Client: The target is a putative transcriptional regulator from Sphaerotilaceae, with this sequence: MIQCHVGRLMARDGLRVADVARATGLNRSTVTALARGRATRIELPHVEALCGLLGCTVGDLFEYIADGQQPVLTRSEGERHP

The starting binder is this antibody Fv: VH: QVQLQESGPGLVKPSETLSLTCTVSGFNMKDLRIHWVRQAPGKGLEWLGVIYGDGRTRYNTPFTSRLTISVDTSKNQFSLKLSSVTAADTAVYYCARLAASALDHWGQGTLVTVSS VL: EIVLTQSPDFQSVTPKEKVTITCRASQSVFALLHWYQQKPDQSPKLLIKHATTLESGIPSRFSGSGSGTDFTLTINSLEAEDAATYYCQQSFSMIPTFGQGTKLEIK

The two are predicted to dock like this:
């Protein structure tokens, strides 16, 4: 499966759906779908804009996960409630 | 709450390596994205590169052969090394934190002069 | 490389006047354009992010507008402490770039 990390990266940076839509030109509904992992397509110029906004690479936005694997990009070594 | 402090030698001889540190106090070192920017006297701002808390880097094209940026998470320090310096590398060097694509916290800057 | 061209390079201004600084990008950067203020012997200070969003603690006389390739920073009633150099910066590209700067001085 392809896991979309847009929602996690938005939370890291304190960005709301409206902030992302305004900065990237994406519709709010598309940003919501990306944040919830329900998006099925995206135009490459919008991928570039998301990378610029979130300060990341394409591989940080989307992760291929084989069956039974845990996402590497969200794995935290003992981290919760510091 | 985030604070950044650059430190370095101030004077470097031509052909030698410029070496700087940026000490950061804040929360999650793994989420930090530190950019290095320099400003030659009387000139504008020039982006040098970025490092993530996990050690991944990206460098501005003219510097790819001379620039090394690194992190030591145990010391809350980011380091910059620029090899084979010339007078053109004389500048104030800044480290800055990226948040939501903008550089929202900057260190005070440190002047490095390259002179024989 | 995305080139940002500011206008004007320099302006001598009277307090209480409205000041407009422009930044033109060589290609669309969407709204990933930010404005910084730098006073003599100081570090740059973020004023506006994402073209229009005023950073916390920045006076409301500052505002930003634009998207795509054309952006404007406005100071609606200039104060003496606003004498500084202003830079635009894009973060759309993998290699961020800055405009050449606009220096404002008080008459």
């Amino acid at each position: 499966m392809i896991q979309c990390h847009v929602g996690r990266l938005m939370a890291r940076d304190g960005l709301r759906v409206a902030d992302v839509a305004r900065a990237t030109g994406l519709n709010r509904s598309t940003v919501t779908a990306l944040a919830r992992g329900r998006a099925t397509r995206i135009e490459l110029p919008h991928v570039e804009a998301l990378c610029g906004l979130l300060g990341c690479t394409v591989g940080d936005l989307f992760e291929y996960i084989a069956d039974g694997q845990q996402p590497v990009l969200t794995r935290s070594e003992g981290e919760r409630h510091p | 709450q985030v604070q950044l402090q650059e430190s370095g030698p101030g004077l470097v001889k031509p052909s030698e390596t410029l070496s700087l540190t940026c000490t950061v106090s804040g929360f999650n070192m793994k989420d930090l994205r530190i950019h290095w920017v320099r400003q030659a006297p009387g000139k504008g701002l020039e982006w040098l590169g970025v490092i993530y808390g996990d050690g991944r880097t990206r460098y501005n094209t003219p510097f790819t052969s001379r620039l090394t940026i690194s992190v030591d998470t145990s010391k809350n320090q980011f380091s910059l090394k620029l090899s084979s310096v010339t007078a053109a590398d004389t500048a104030v060097y800044y480290c800055a934190r990226l948040a939501a694509s903008a550089l929202d916290h900057w260190g005070q800057g440190t002047l490095v002069t390259v002179s024989s | 490389e995305i080139v940002l061209t500011q206008s004007p390079d320099f302006q001598s201004v009277t307090p209480k006047e409205k000041v407009t600084i422009t930044c033109r990008a060589s290609q669309s950067v969407f709204a990933l354009l930010h404005w910084y203020q730098q006073k003599p012997d100081q570090s740059p200070k973020l004023l506006i992010k994402h073209a229009t969003t005023l950073e916390s603690g920045i006076p409301s006389r500052f505002s930003g507008s634009g998207s795509g390739t054309d952006f404007t920073l406005t100071i609606n009633s200039l104060e003496a402490e606003d004498a500084a150099t202003y830079y635009c910066q894009q973060s759309f590209s993998m290699i961020p770039t800055f405009g050449q700067g606009t220096k404002l001085e008080i008459k």

Where does it sit?

Consultant: It covers a largely helical surface of the target, including Arg12 to Leu15, Arg22 to Gly25, much of the stretch from Pro45 to Thr57, and Asp60. Binder residues are marked HC for heavy chain or LC for light chain, and unmarked residues are the target's. Numbering runs sequentially along each chain, with no antibody scheme. Each mutation's effect is inferred from predicted complexes, so both structures and outcomes are computed, not measured.

Client: The first step is LC Phe30Gly. The phenylalanine rests against target Thr24, His46 and Ala49. What happens?

Consultant: The variant is predicted to bind far more weakly, so the starting design stays. No reliable pose emerges, but glycine has no side chain, and the ring's hydrophobic contact is probably missed.

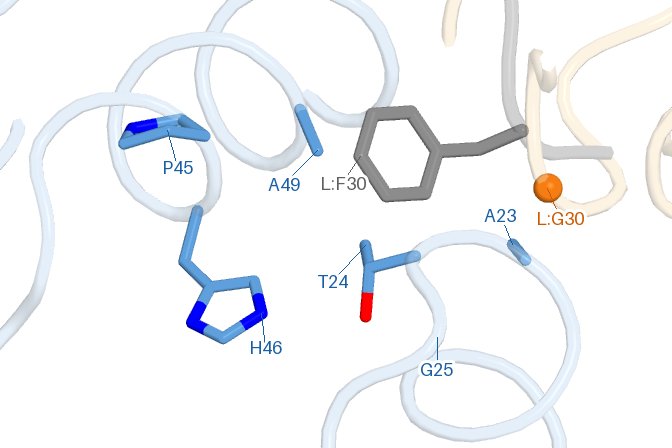
LC Phe30Gly, with the old side chain in gray, the new residue in orange, and target residues including Thr24, His46 and Ala49 in blue. Only one of the repeated predictions is pictured each time, with dashes for its possible hydrogen bonds; only those that persist from model to model count as bonds in the text.

Client: What about HC Tyr52Trp? The tyrosine lies against target Gly55 and hydrogen-bonds to its backbone.

Consultant: This is expected to be a stronger binder and becomes the best design so far. Tryptophan also bonds to the Gly55 backbone, though the packing there drops away. Its larger ring may present or shelter that bond better, but the contacts alone don't explain the gain.

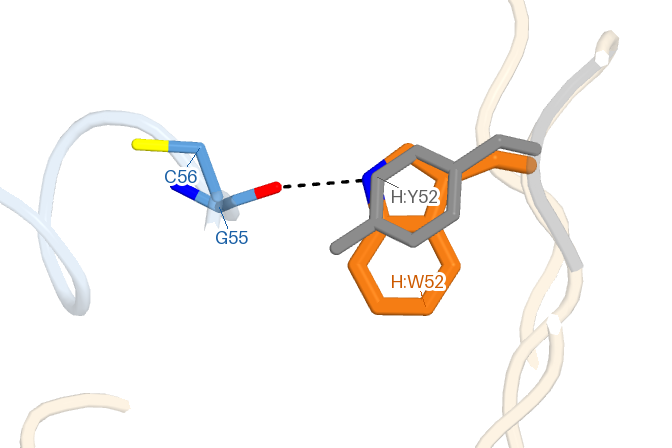
HC Tyr52Trp beside target Gly55 and Cys56.

Client: HC Arg56 forms a salt bridge with target Asp60 and sits near the like charge of Arg80. How does HC Arg56Ile fare?

Consultant: It is computed to be strongly unfavorable, and the arginine stays. The binder can't be placed with confidence. Isoleucine cannot pair with Asp60, and that loss likely outweighs any relief from repulsion by Arg80.

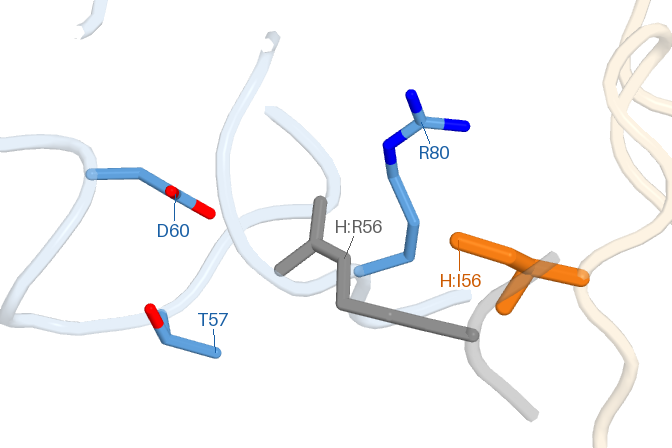
HC Arg56Ile with target Thr57, Asp60 and Arg80.

Client: Next is LC Phe30Gly again, now with HC Trp52 present. Here the ring touches target Thr24 and Ala49.

Consultant: Predicted binding is weaker than for the best design so far, so the mutation is dropped. Glycine makes no lasting contact, and LC Leu32 and LC Phe92 both lose their hold on Ala49. The ring seems to support its neighbors' packing as well as supplying its own.

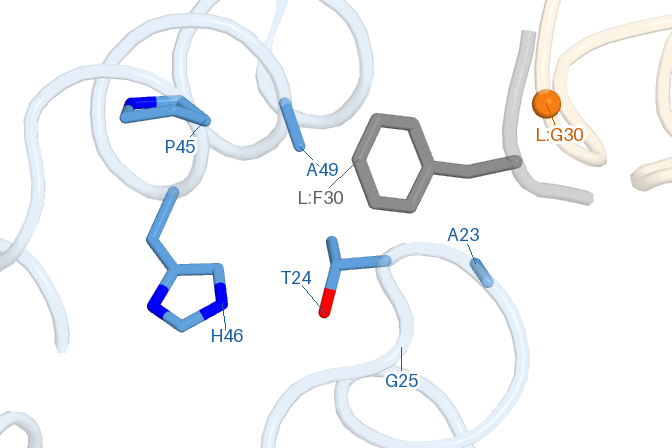
LC Phe30Gly near target Ala23 to Gly25, Pro45, His46 and Ala49.

Client: And HC Asn28Tyr? The asparagine only grazes target Glu77.

Consultant: The computed effect is about neutral, and the asparagine is retained. Tyrosine finds no consistent partner, which suggests this position is too peripheral for the extra bulk to matter.

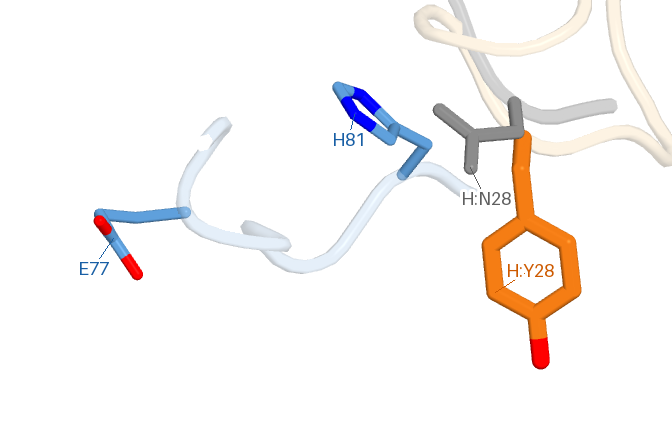
HC Asn28Tyr with target Glu77 and His81.

Client: HC Trp52Asn replaces the tryptophan that bonds to the backbone of target Gly55. What follows?

Consultant: The result is expected to be a weaker binder, so tryptophan remains. Asparagine has no stable contact with the target. HC Lys30 also loses its contact with Glu77, and HC Ser101 its backbone hydrogen bond with Leu53. Asparagine can donate a hydrogen bond, but it probably lacks the reach of either aromatic residue.

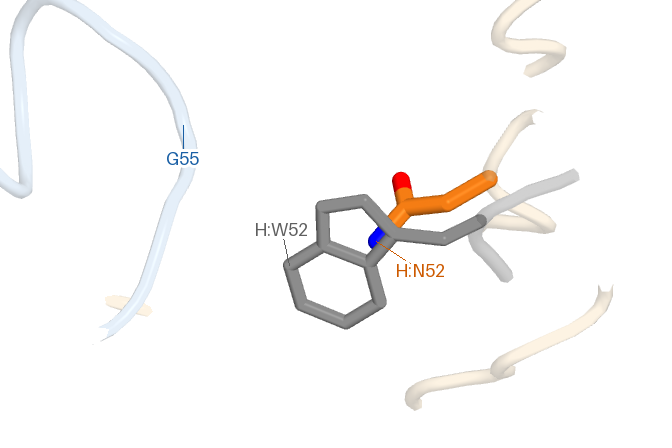
HC Trp52Asn beside target Gly55.

Client: HC Ala100 nestles against target Leu15. What does HC Ala100Lys do?

Consultant: That mutation is computed to be unfavorable and is set aside. Lysine lies against Asp13 instead of Leu15, without forming a salt bridge. LC Phe30 gains contact with His46, but HC Asp31 and HC Arg33 stop packing against Arg12, and HC Lys30 leaves Glu77. A long, charged chain may crowd a spot suited to a methyl group.

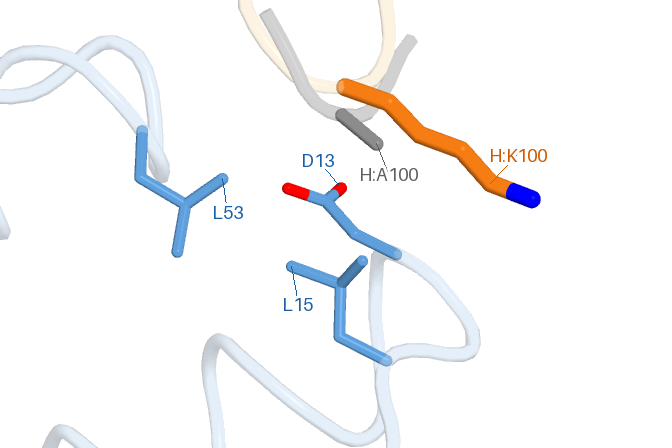
HC Ala100Lys among target Asp13, Leu15 and Leu53.

Client: How about LC Ala31Asp? The alanine touches target Ala23, and their backbones share a hydrogen bond.

Consultant: Much weaker binding is predicted, so alanine keeps its place. There is no trustworthy pose to inspect. Backbones that close leave little room, and a carboxylate would plausibly pay for shedding its water there.

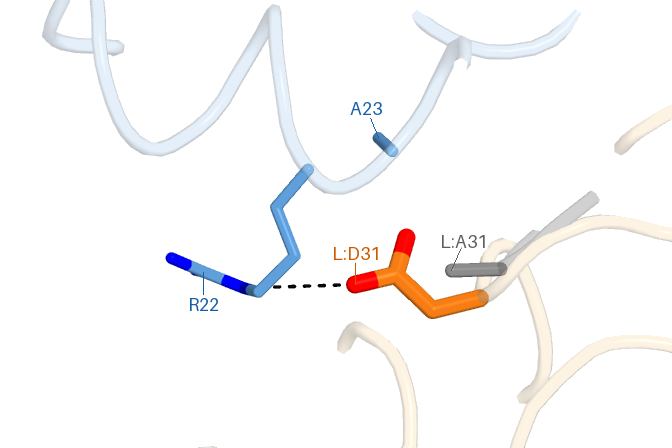
LC Ala31Asp next to target Arg22 and Ala23.

Client: LC Leu32 contacts target Ala49, Gly52 and Leu53. What comes of LC Leu32Gln?

Consultant: It is expected to be a far weaker binder and is not carried forward. Glutamine hydrogen-bonds to the backbones of Ala23, Ala49 and Leu53, and rests on Ala23 and Leu53. LC Ala31 shifts its packing from Ala23 to Arg22, LC Phe30 picks up Gly25, and HC Lys30 loses Glu77. The new bonds probably fail to repay the cost of burying an amide in a hydrophobic patch.

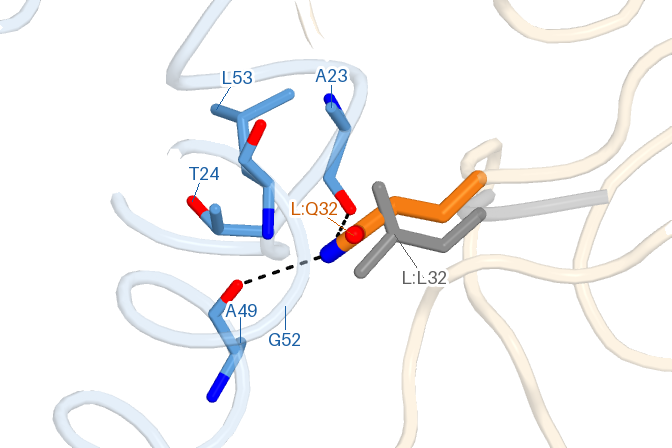
LC Leu32Gln with target Ala23, Thr24, Ala49, Gly52 and Leu53.

Client: HC Arg33Glu reverses a charge. The arginine makes a salt bridge with target Asp13, bonds to the Leu54 backbone, and leans on Arg12 despite their like charges.

Consultant: The reversal is computed to be highly unfavorable, and arginine stays. The pose is too uncertain to read. Glutamate might suit Arg12, but it would likely repel Asp13, and it cannot donate a hydrogen bond to a backbone carbonyl.

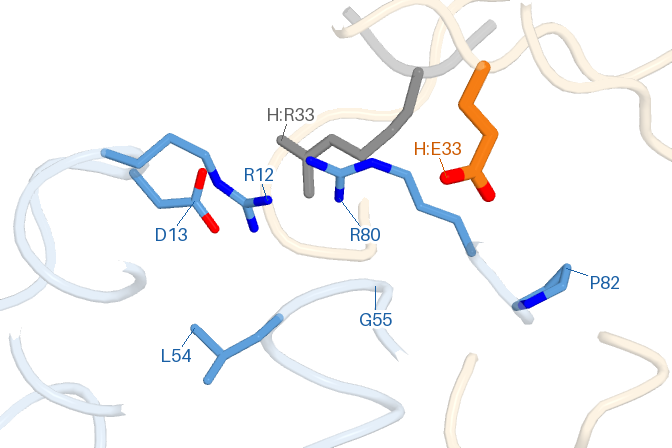
HC Arg33Glu with target residues including Arg12, Asp13 and Leu54.

Client: LC Phe30Trp enlarges the ring that touches target Thr24 and Ala49. How does it compare?

Consultant: It is predicted to bind more weakly, so phenylalanine is kept. Tryptophan spreads across Thr24, Gly25, Pro45 and His46 but gives up Ala49, while HC Lys30 parts from Glu77. Taken with the glycine results, this suggests that fit near Ala49 matters more than sheer size.

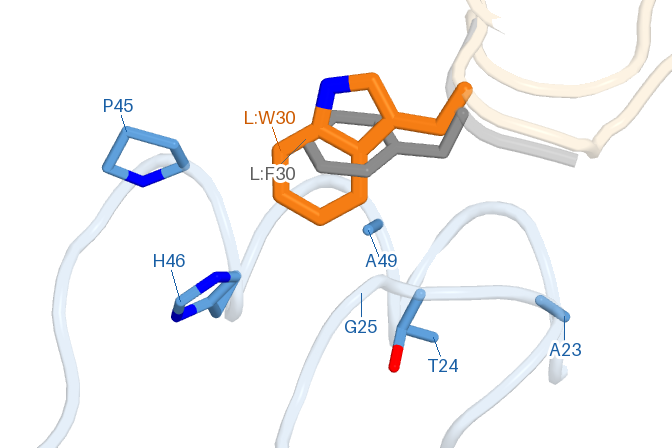
LC Phe30Trp near target Ala23 to Gly25, Pro45, His46 and Ala49.

Client: What about HC Arg56Asp, at the arginine that pairs with target Asp60 near Arg80?

Consultant: A much weaker binder is expected, and the best design so far stands. Its placement is unresolved, but aspartate would presumably face the like charge of Asp60. Both this and isoleucine remove the salt bridge, which is the simplest shared explanation.

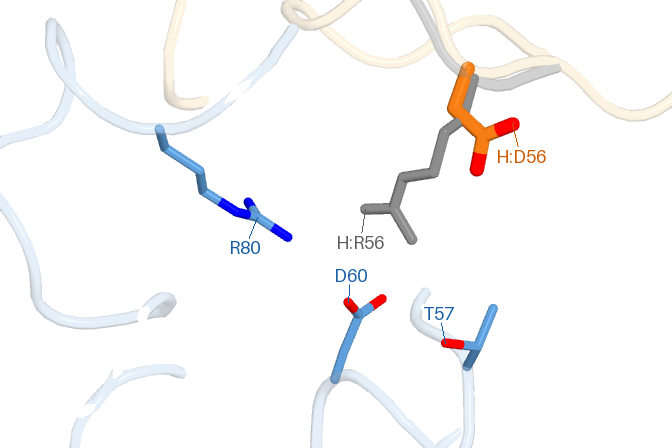
HC Arg56Asp laid onto the earlier design's pose, with target Thr57, Asp60 and Arg80.

Client: HC Ser101 touches target Leu53, with a hydrogen bond between their backbones. What is the effect of HC Ser101Gly?

Consultant: This variant is predicted to bind more tightly, so the glycine joins HC Trp52 in the best design so far. The backbone bond survives without the side-chain contact. LC Phe30 gains His46, and LC Leu32 and LC His50 reach Ala23, although LC Leu32 loses Gly52. Removing the side chain may let the light chain settle more snugly.

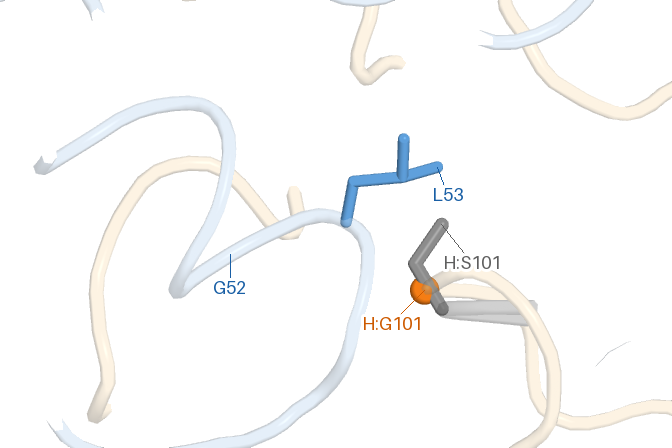
HC Ser101Gly beside target Gly52 and Leu53.

Client: LC Phe92Tyr adds a hydroxyl to a ring lying on target Glu48 and Ala49. Does it matter?

Consultant: Predicted binding is essentially unchanged, and phenylalanine remains. Tyrosine preserves both contacts and adds a hydrogen bond to Glu48. That bond may merely replace ones that both groups would make with water.

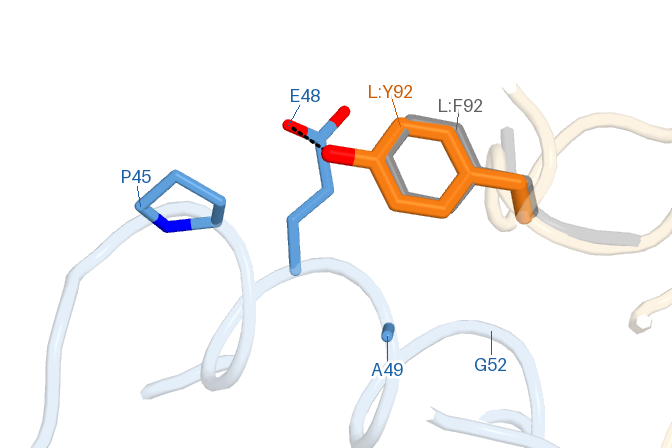
LC Phe92Tyr with target Pro45, Glu48, Ala49 and Gly52.

Client: And HC Ala99Tyr? The alanine just brushes target Asp13.

Consultant: The mutation is computed to be strongly favorable and is carried forward. Tyrosine lies against Asp13 and hydrogen-bonds to the backbones of Asp13 and Gly14, while LC Leu32 loses its contact with Ala23. The longer side chain apparently spans a gap that alanine leaves open.

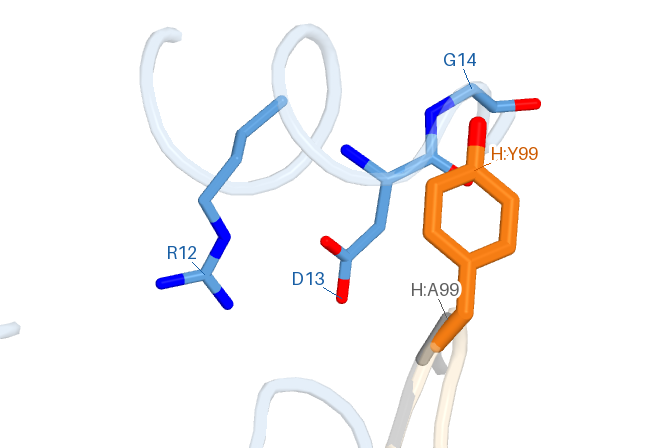
HC Ala99Tyr next to target Arg12, Asp13 and Gly14.

Client: Which variant ranks highest overall?

Consultant: The one combining HC Tyr52Trp, HC Ala99Tyr and HC Ser101Gly. Its interface is modelled with confidence, and it is predicted to bind far more tightly than the start. Its sequence is: VH: QVQLQESGPGLVKPSETLSLTCTVSGFNMKDLRIHWVRQAPGKGLEWLGVIWGDGRTRYNTPFTSRLTISVDTSKNQFSLKLSSVTAADTAVYYCARLYAGALDHWGQGTLVTVSS VL: EIVLTQSPDFQSVTPKEKVTITCRASQSVFALLHWYQQKPDQSPKLLIKHATTLESGIPSRFSGSGSGTDFTLTINSLEAEDAATYYCQQSFSMIPTFGQGTKLEIK

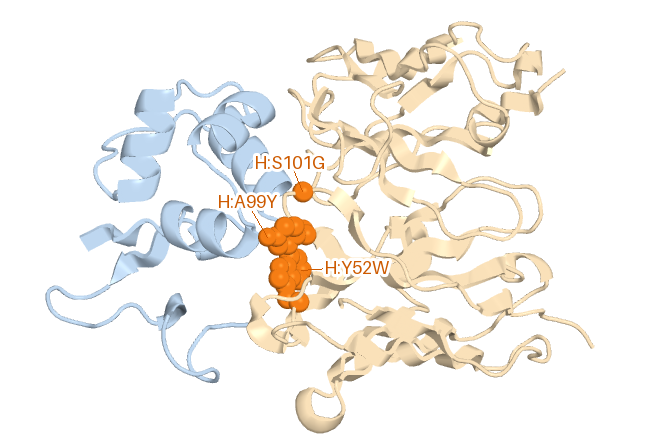
The whole final complex, with the target in pale blue, the binder in pale orange, and side chains that differ from the start as orange spheres.

Client: So what does this target want from a binder?

Consultant: On the heavy chain, the predictions favor HC Arg33 and HC Arg56 paired with target Asp13 and Asp60, even with target arginines nearby. They also favor aromatic hydrogen-bond donors that reach the target's backbone: HC Trp52 at Gly55, and HC Tyr99 at Asp13 and Gly14. Small residues suit the close approaches, with HC Ala100 at Leu15 and HC Gly101 at Leu53.

On the light chain, they favor a fitted nonpolar surface, with LC Phe30 and LC Leu32 around Ala49 and LC Ala31 against Ala23. LC position 92 accepts phenylalanine or tyrosine, and HC position 28 appears to matter little. The predictions argue against removing either salt bridge, shortening HC Trp52, deleting or enlarging the LC Phe30 ring, and putting charged or polar side chains at HC Ala100, LC Ala31 or LC Leu32.